# Single-residue replacements in a minibinder against an anti-sigma factor antagonist

The target was an anti-sigma factor antagonist from Desulfobacterales.

Target sequence: MELSKKDVDGTVVVSVRGKLDTVAASEFEKYIVEQVDKSENSLIVNMSELIYIASAGLRAVLAATKKLREKQKDILLVGLQKTVKDVFKIAGFLSFCKVFDTEESALEQI

Starting binder sequence: NSKPEKGVKIFIKVYEKPGFKDFDDELLVDLLDFFFPGADEKDIRKIVKIAKKDPEKFKKILKKLVKKLQ

Co-folded model of the target and the binder:
Amino acid sequence: MELSKKDVDGTVVVSVRGKLDTVAASEFEKYIVEQVDKSENSLIVNMSELIYIASAGLRAVLAATKKLREKQKDILLVGLQKTVKDVFKIAGFLSFCKVFDTEESALEQI
Amino acid sequence: NSKPEKGVKIFIKVYEKPGFKDFDDELLVDLLDFFFPGADEKDIRKIVKIAKKDPEKFKKILKKLVKKLQ
Repeated sequence: MELSKKDVDGTVVVSVRGKLDTVAASEFEKYIVEQVDKSENSLIVNMSELIYIASAGLRAVLAATKKLREKQKDILLVGLQKTVKDVFKIAGFLSFCKVFDTEESALEQI
Repeated sequence: NSKPEKGVKIFIKVYEKPGFKDFDDELLVDLLDFFFPGADEKDIRKIVKIAKKDPEKFKKILKKLVKKLQ
């Protein structure tokens, strides 16, 4: 699993690549929660190169969502591949997560 | 976040999906806590165990939980 981040006009965009398995999920959670704690804006997570997500990865997304909602902000998910999107759908995440095809469309909602 | 009744509808739909039972209990606990933030953790954990063993009992308990939080 590879993580990177960039700042776009005060909004942090985190990119996650490869497999977000149970072992990797702890690092991912710490990484995104740190950005939520540092920022007053919504968080964009680009998942366009993510090919797998375990339950622990979904829990990390939910933890970040809860912290963002305390500030009336959201997590914005970008570029979900079909297999990963199906996992989010089965877990019920698509009913409350904001999902976008591109970073540009996610940024327009901020 | 969403209204408690909306949370119940979402969980009933999620519960009916074939892959629901394959998620670990901690994810399900976190999801229930997310939708019902006033609920006691011990009650949530009991509900998760029931959700995997007795679907109809789960639906009744979830509806009661929503009423208790209102």

All structures and effects described here were predicted by computation, and none was measured experimentally.

1. The first candidate carried F23L, in the loop between the binder's first and second helices, and the modelled interaction became stronger. Phenylalanine had lain against target L58, V87, I90 and A91, whereas leucine kept only A91. Binder I10 and V14 also lost their contacts with target S95 and A91, respectively. The smaller hydrophobic side chain may have fitted more easily, but the contacts alone did not explain the gain. This candidate became the best design so far.

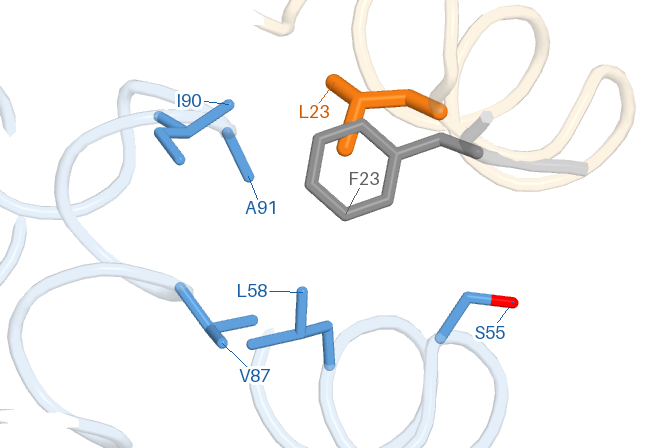
F23L near target S55, L58, V87, I90 and A91, with the old side chain in grey, the new one in orange and target residues in blue. Here and below, any dashes link polar atoms that lie close in one sampled model; the discussion ignores those that don't recur across predictions.

2. L31K, in the binder's second helix, made the modelled interaction much weaker. Leucine had rested on a hydrophobic patch formed by target L62, F93 and F96, and with lysine the binder could not be placed reliably. Burying a charge among these nonpolar side chains was probably too costly, and L31 was retained.

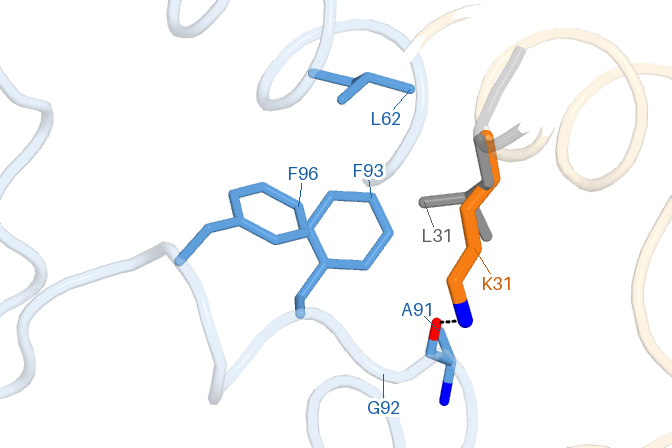
L31K with target L62, A91, G92, F93 and F96.

3. With F34I, further along the same helix, the modelled interaction weakened sharply. The aromatic ring had spanned target L62, T65, K66 and F96, while the isoleucine candidate had no dependable binding geometry. Hydrophobicity alone was evidently insufficient, perhaps because a shorter, branched side chain could not cover the same surface. F34 stayed.

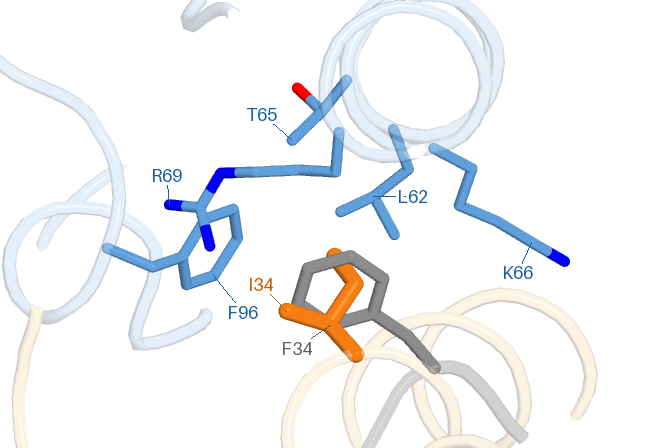
F34I with target L62, T65, K66, R69 and F96.

4. F11M, in the binder's first helix, strengthened the modelled interaction. Neither side chain touched the target consistently, but binder I10 regained target S95 and binder L23 reached target I90, while binder V14 lost a contact with target G92. The flexible methionine may have acted indirectly, letting the helix and loop settle differently. The best design so far now carried F23L/F11M.

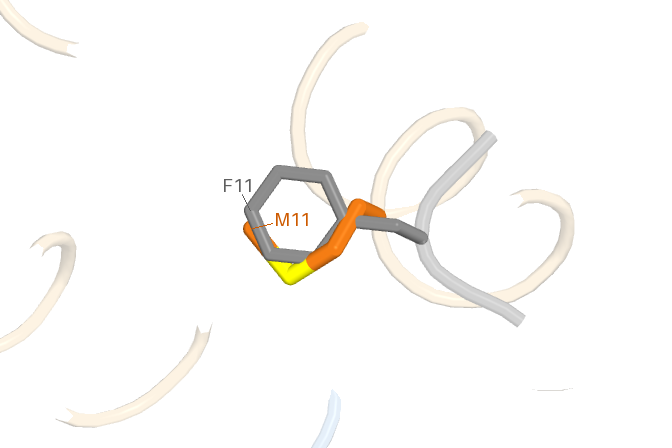
F11M, with no target residue near enough to be shown.

5. The loop replacement P18Y gave a weaker modelled interaction. Proline had made no lasting contact with the target. Tyrosine reached target K89 and I90, but binder L23 lost its hold on I90. The new contacts may have come at the expense of the loop's fit, which the rigid proline could have supported. The replacement was dropped.

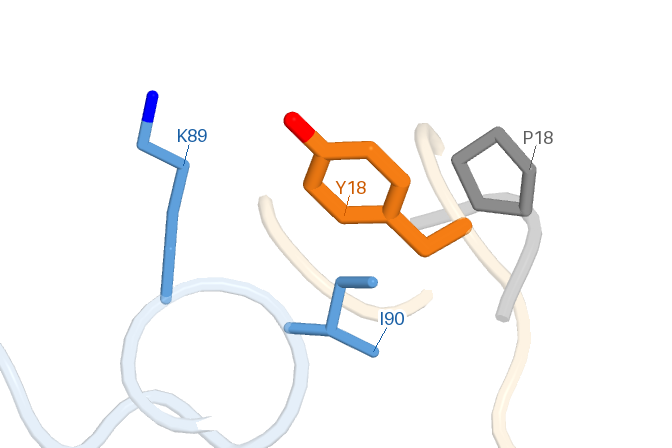
P18Y with target K89 and I90.

6. The modelled interaction was far weaker with L27K, in the binder's second helix. Leucine had nestled among target S55, L58, R59 and F93, and lysine left the arrangement of the complex uncertain. A positive charge was probably unsuited to a partly hydrophobic site bordered by arginine. L27 was kept.

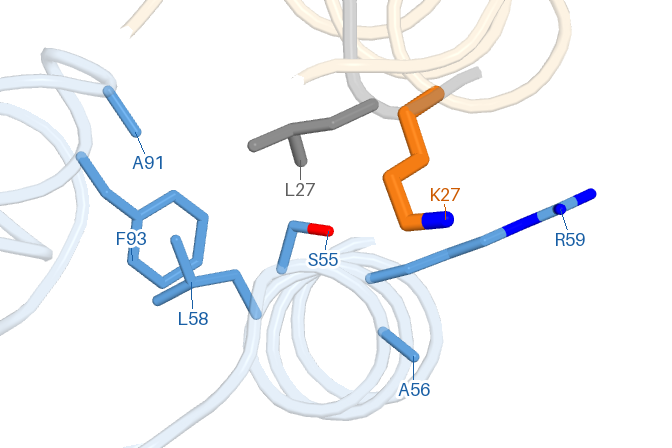
L27K with target S55, A56, L58, R59, A91 and F93.

7. D33Q, also in the second helix, left the modelled interaction essentially unchanged. Aspartate had formed a salt bridge with target K66, and the neutral glutamine found no regular partner. The bridge therefore appeared to contribute little, as is common for ion pairs exposed to water. With nothing gained, D33 remained.

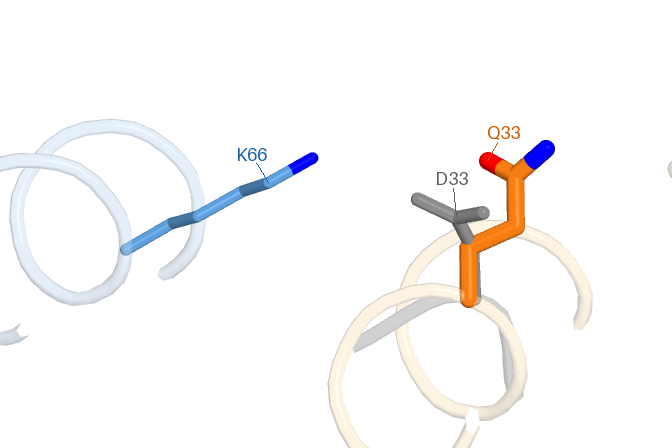
D33Q with target K66.

8. Introducing G19F into the binder's loop weakened the modelled interaction. Glycine had only grazed target I90. Phenylalanine made fuller contact with it, but the contact between binder L23 and I90 disappeared. The ring may have displaced the leucine, or the loop may have needed the backbone freedom of glycine. The candidate was set aside.

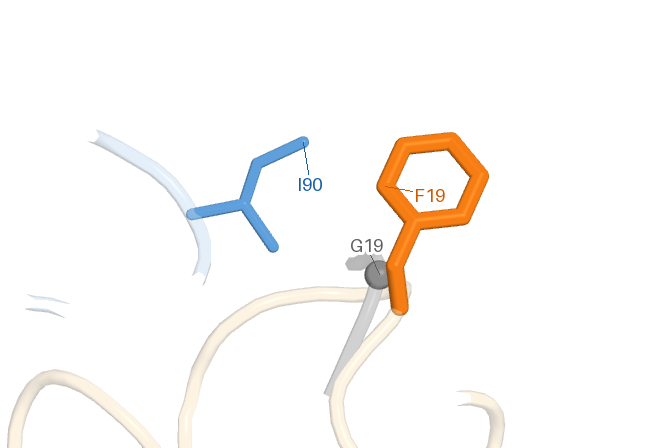
G19F with target I90.

9. I10S, in the binder's first helix, produced a weaker modelled interaction. Isoleucine had leaned against target S95, which the shorter serine scarcely reached, and binder L23 again parted from target I90. A larger nonpolar side chain here probably helped seat both the helix and the following loop, and I10 was retained.

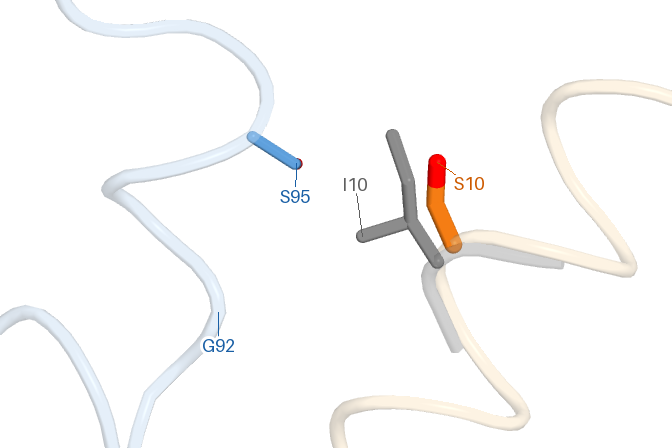
I10S with target G92 and S95.

10. Under F34V, the modelled interaction became much weaker. In place of the ring's contacts with target L62, T65, K66 and F96, there was no trustworthy prediction of how the proteins met. Valine, like isoleucine, is shorter than phenylalanine and branches near the backbone, so both results suggested a need for the ring's reach and breadth. Phenylalanine was again kept.

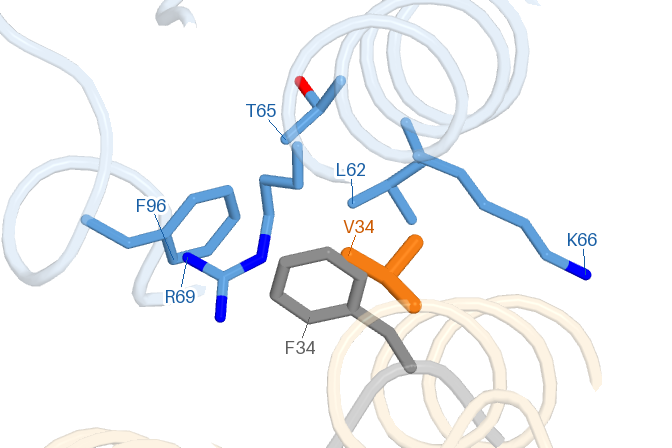
F34V with target L62, T65, K66, R69 and F96.

11. D30T, in the binder's second helix, greatly weakened the modelled interaction. Aspartate had formed a salt bridge with target R59, whereas threonine merely lay against R59 and L62. Binder D24 formed its own bridge with R59, but this did not compensate. The position of the negative charge seemed to matter, although threonine's poorer fit to a helix may also have contributed. D30 stayed.

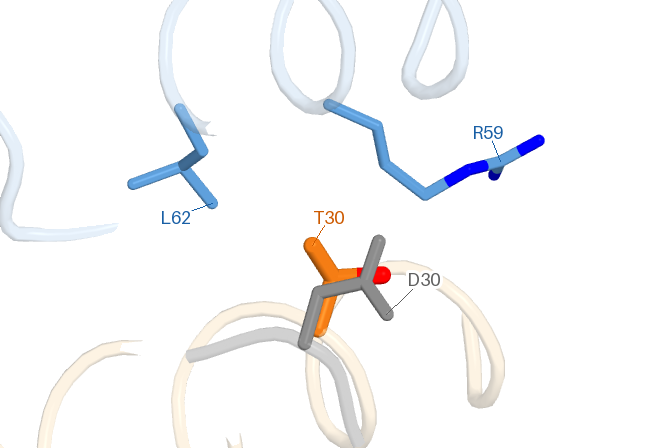
D30T with target R59 and L62.

12. A much weaker modelled interaction followed D24L, in the loop just before the binder's second helix. Both aspartate and leucine touched target S55, so the contacts did not account for the loss. Aspartate may have stabilised the start of the helix or complemented the positive charge of target R59, neither of which a leucine side chain could do. The replacement was discarded.

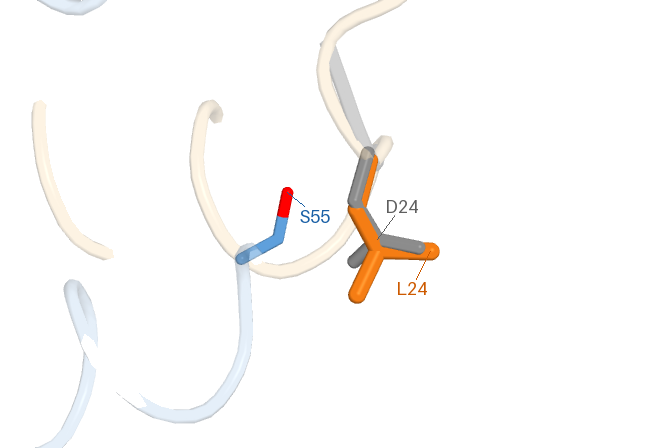
D24L with target S55.

13. P4L, near the start of the binder's first helix, made the modelled interaction stronger. Neither residue engaged the target persistently, and no contact changed elsewhere. Leucine generally suits a helix better than proline and may have steadied the binder, although the contacts offered no explanation. The best design so far became F23L/F11M/P4L.

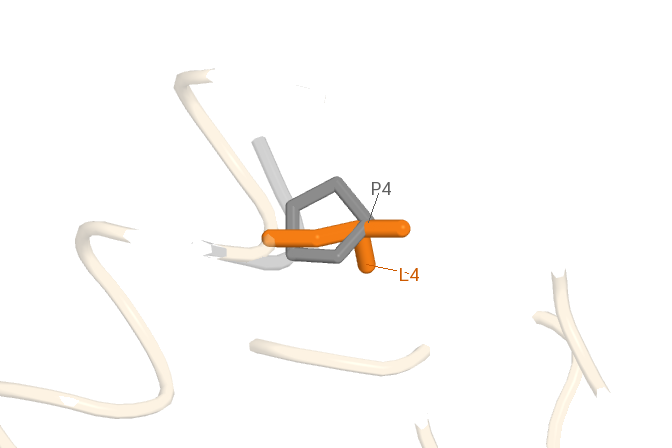
P4L, with no target residue within drawing range.

14. The modelled interaction weakened with Y15D, in the binder's first helix. Neither tyrosine nor aspartate held a contact with the target, and the neighbouring binder V14 actually gained one with target A91. The cause may have lain within the binder, where a large aromatic side chain gave way to a small charged one that favours helices less. Y15 was retained.

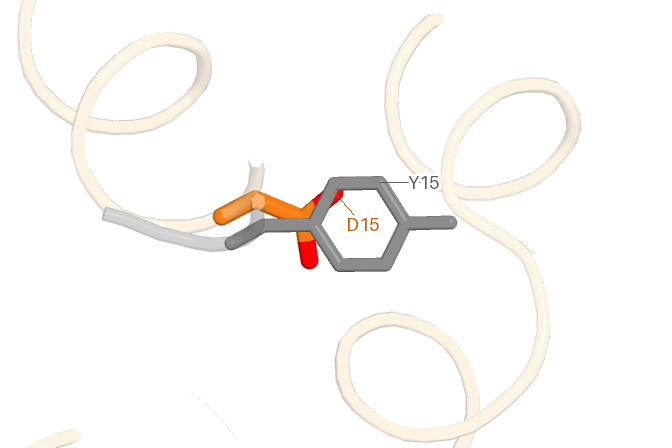
Y15D, with no target residue close enough to appear.

15. D22H, in the binder's loop, made no appreciable difference to the modelled interaction. The position had no regular target partner before or after the replacement, and its negative charge seemed dispensable, in apparent contrast to that of nearby binder D24. Histidine was not adopted.

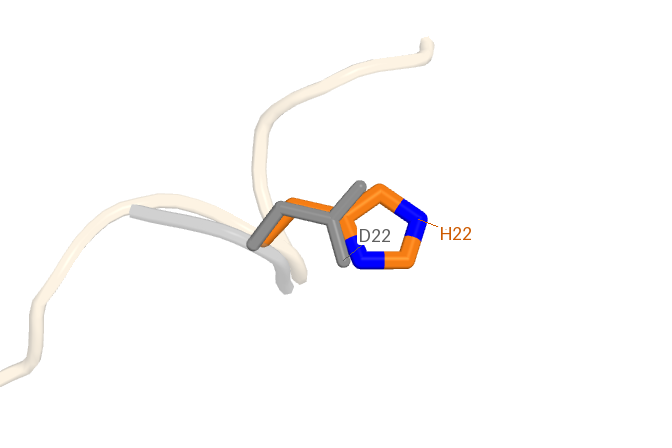
D22H, shown without target residues because none lies nearby.

16. With I44L, in the binder's third helix, the modelled interaction stayed about the same. Neither residue made sustained contact with the target, and exchanging hydrophobic side chains of equal size probably disturbed the fold little. The best design so far was unchanged.

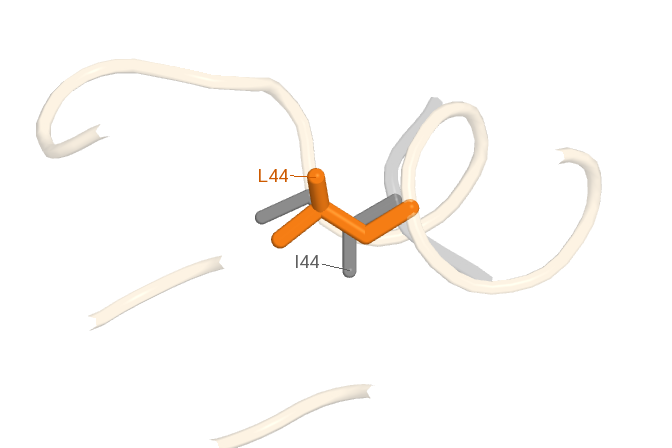
I44L, with no target residue near enough to be drawn.

17. K6H, in the binder's first helix, also left the modelled interaction much as it was. Lysine and histidine each only brushed target S95, suggesting that this peripheral position contributed little with either side chain. K6 remained.

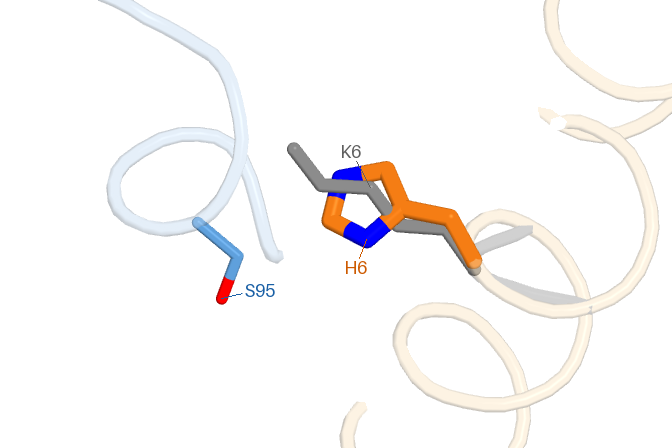
K6H with target S95.

18. G19W, in the binder's loop, led to a weaker modelled interaction. Tryptophan turned glycine's glancing contact with target I90 into a fuller one, but binder L23 lost I90, just as it had with G19F. Both results suggested that a bulky aromatic residue here disturbed the loop's existing fit. Glycine was kept.

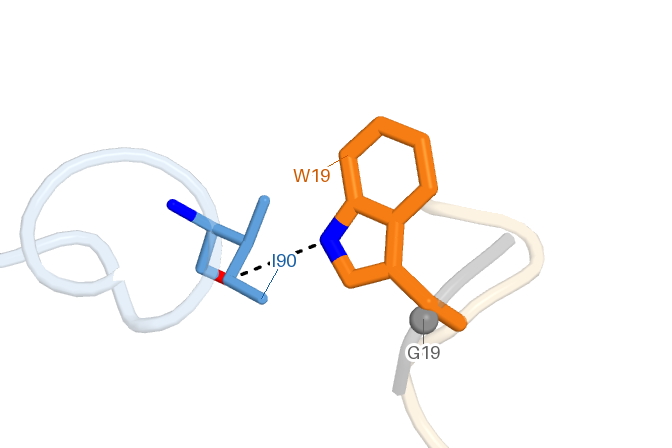
G19W with target I90.

The best design overall carried P4L/F11M/F23L, and its modelled interaction was much stronger than that of the starting binder, with a confidently predicted interface. Of these replacements, only F23L lay in direct contact with the target.

Final binder sequence: NSKLEKGVKIMIKVYEKPGFKDLDDELLVDLLDFFFPGADEKDIRKIVKIAKKDPEKFKKILKKLVKKLQ

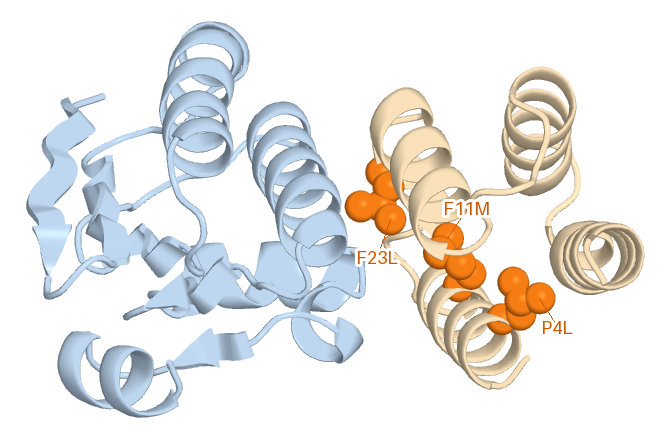
The whole final complex, with the target in pale blue, the binder in pale orange and the side chains that differ from the start as orange spheres.

The predictions favoured a binder whose second helix covered the target's hydrophobic surface around L58, L62, F93 and F96. Binder L27 and L31 suited this surface as leucines, and lysine at either position was severely penalised. Position 34 favoured the broad phenylalanine ring over isoleucine or valine, and in the final model it touched target L62, T65, K66, R69 and F96. Binder F35 also met target F96, although it was never varied. Among the acidic residues, the predictions strongly favoured keeping binder D30 opposite target R59 and binder D24 beside target S55, whereas the bridge from binder D33 to target K66 appeared dispensable.

Around this core, the models preferred leucine to phenylalanine at binder position 23, against target I90 and A91, and isoleucine to serine at position 10, against target S95 and F96. They disfavoured aromatic residues at loop positions 18 and 19, which gained contact with target I90 while binder L23 lost it. Away from the interface, they favoured binder L4, M11 and Y15, probably for effects on the binder's own structure. Additional contacts were thus no guarantee of a stronger predicted interaction, and the models favoured preserving the central hydrophobic residues, D24 and D30, and an uncrowded loop.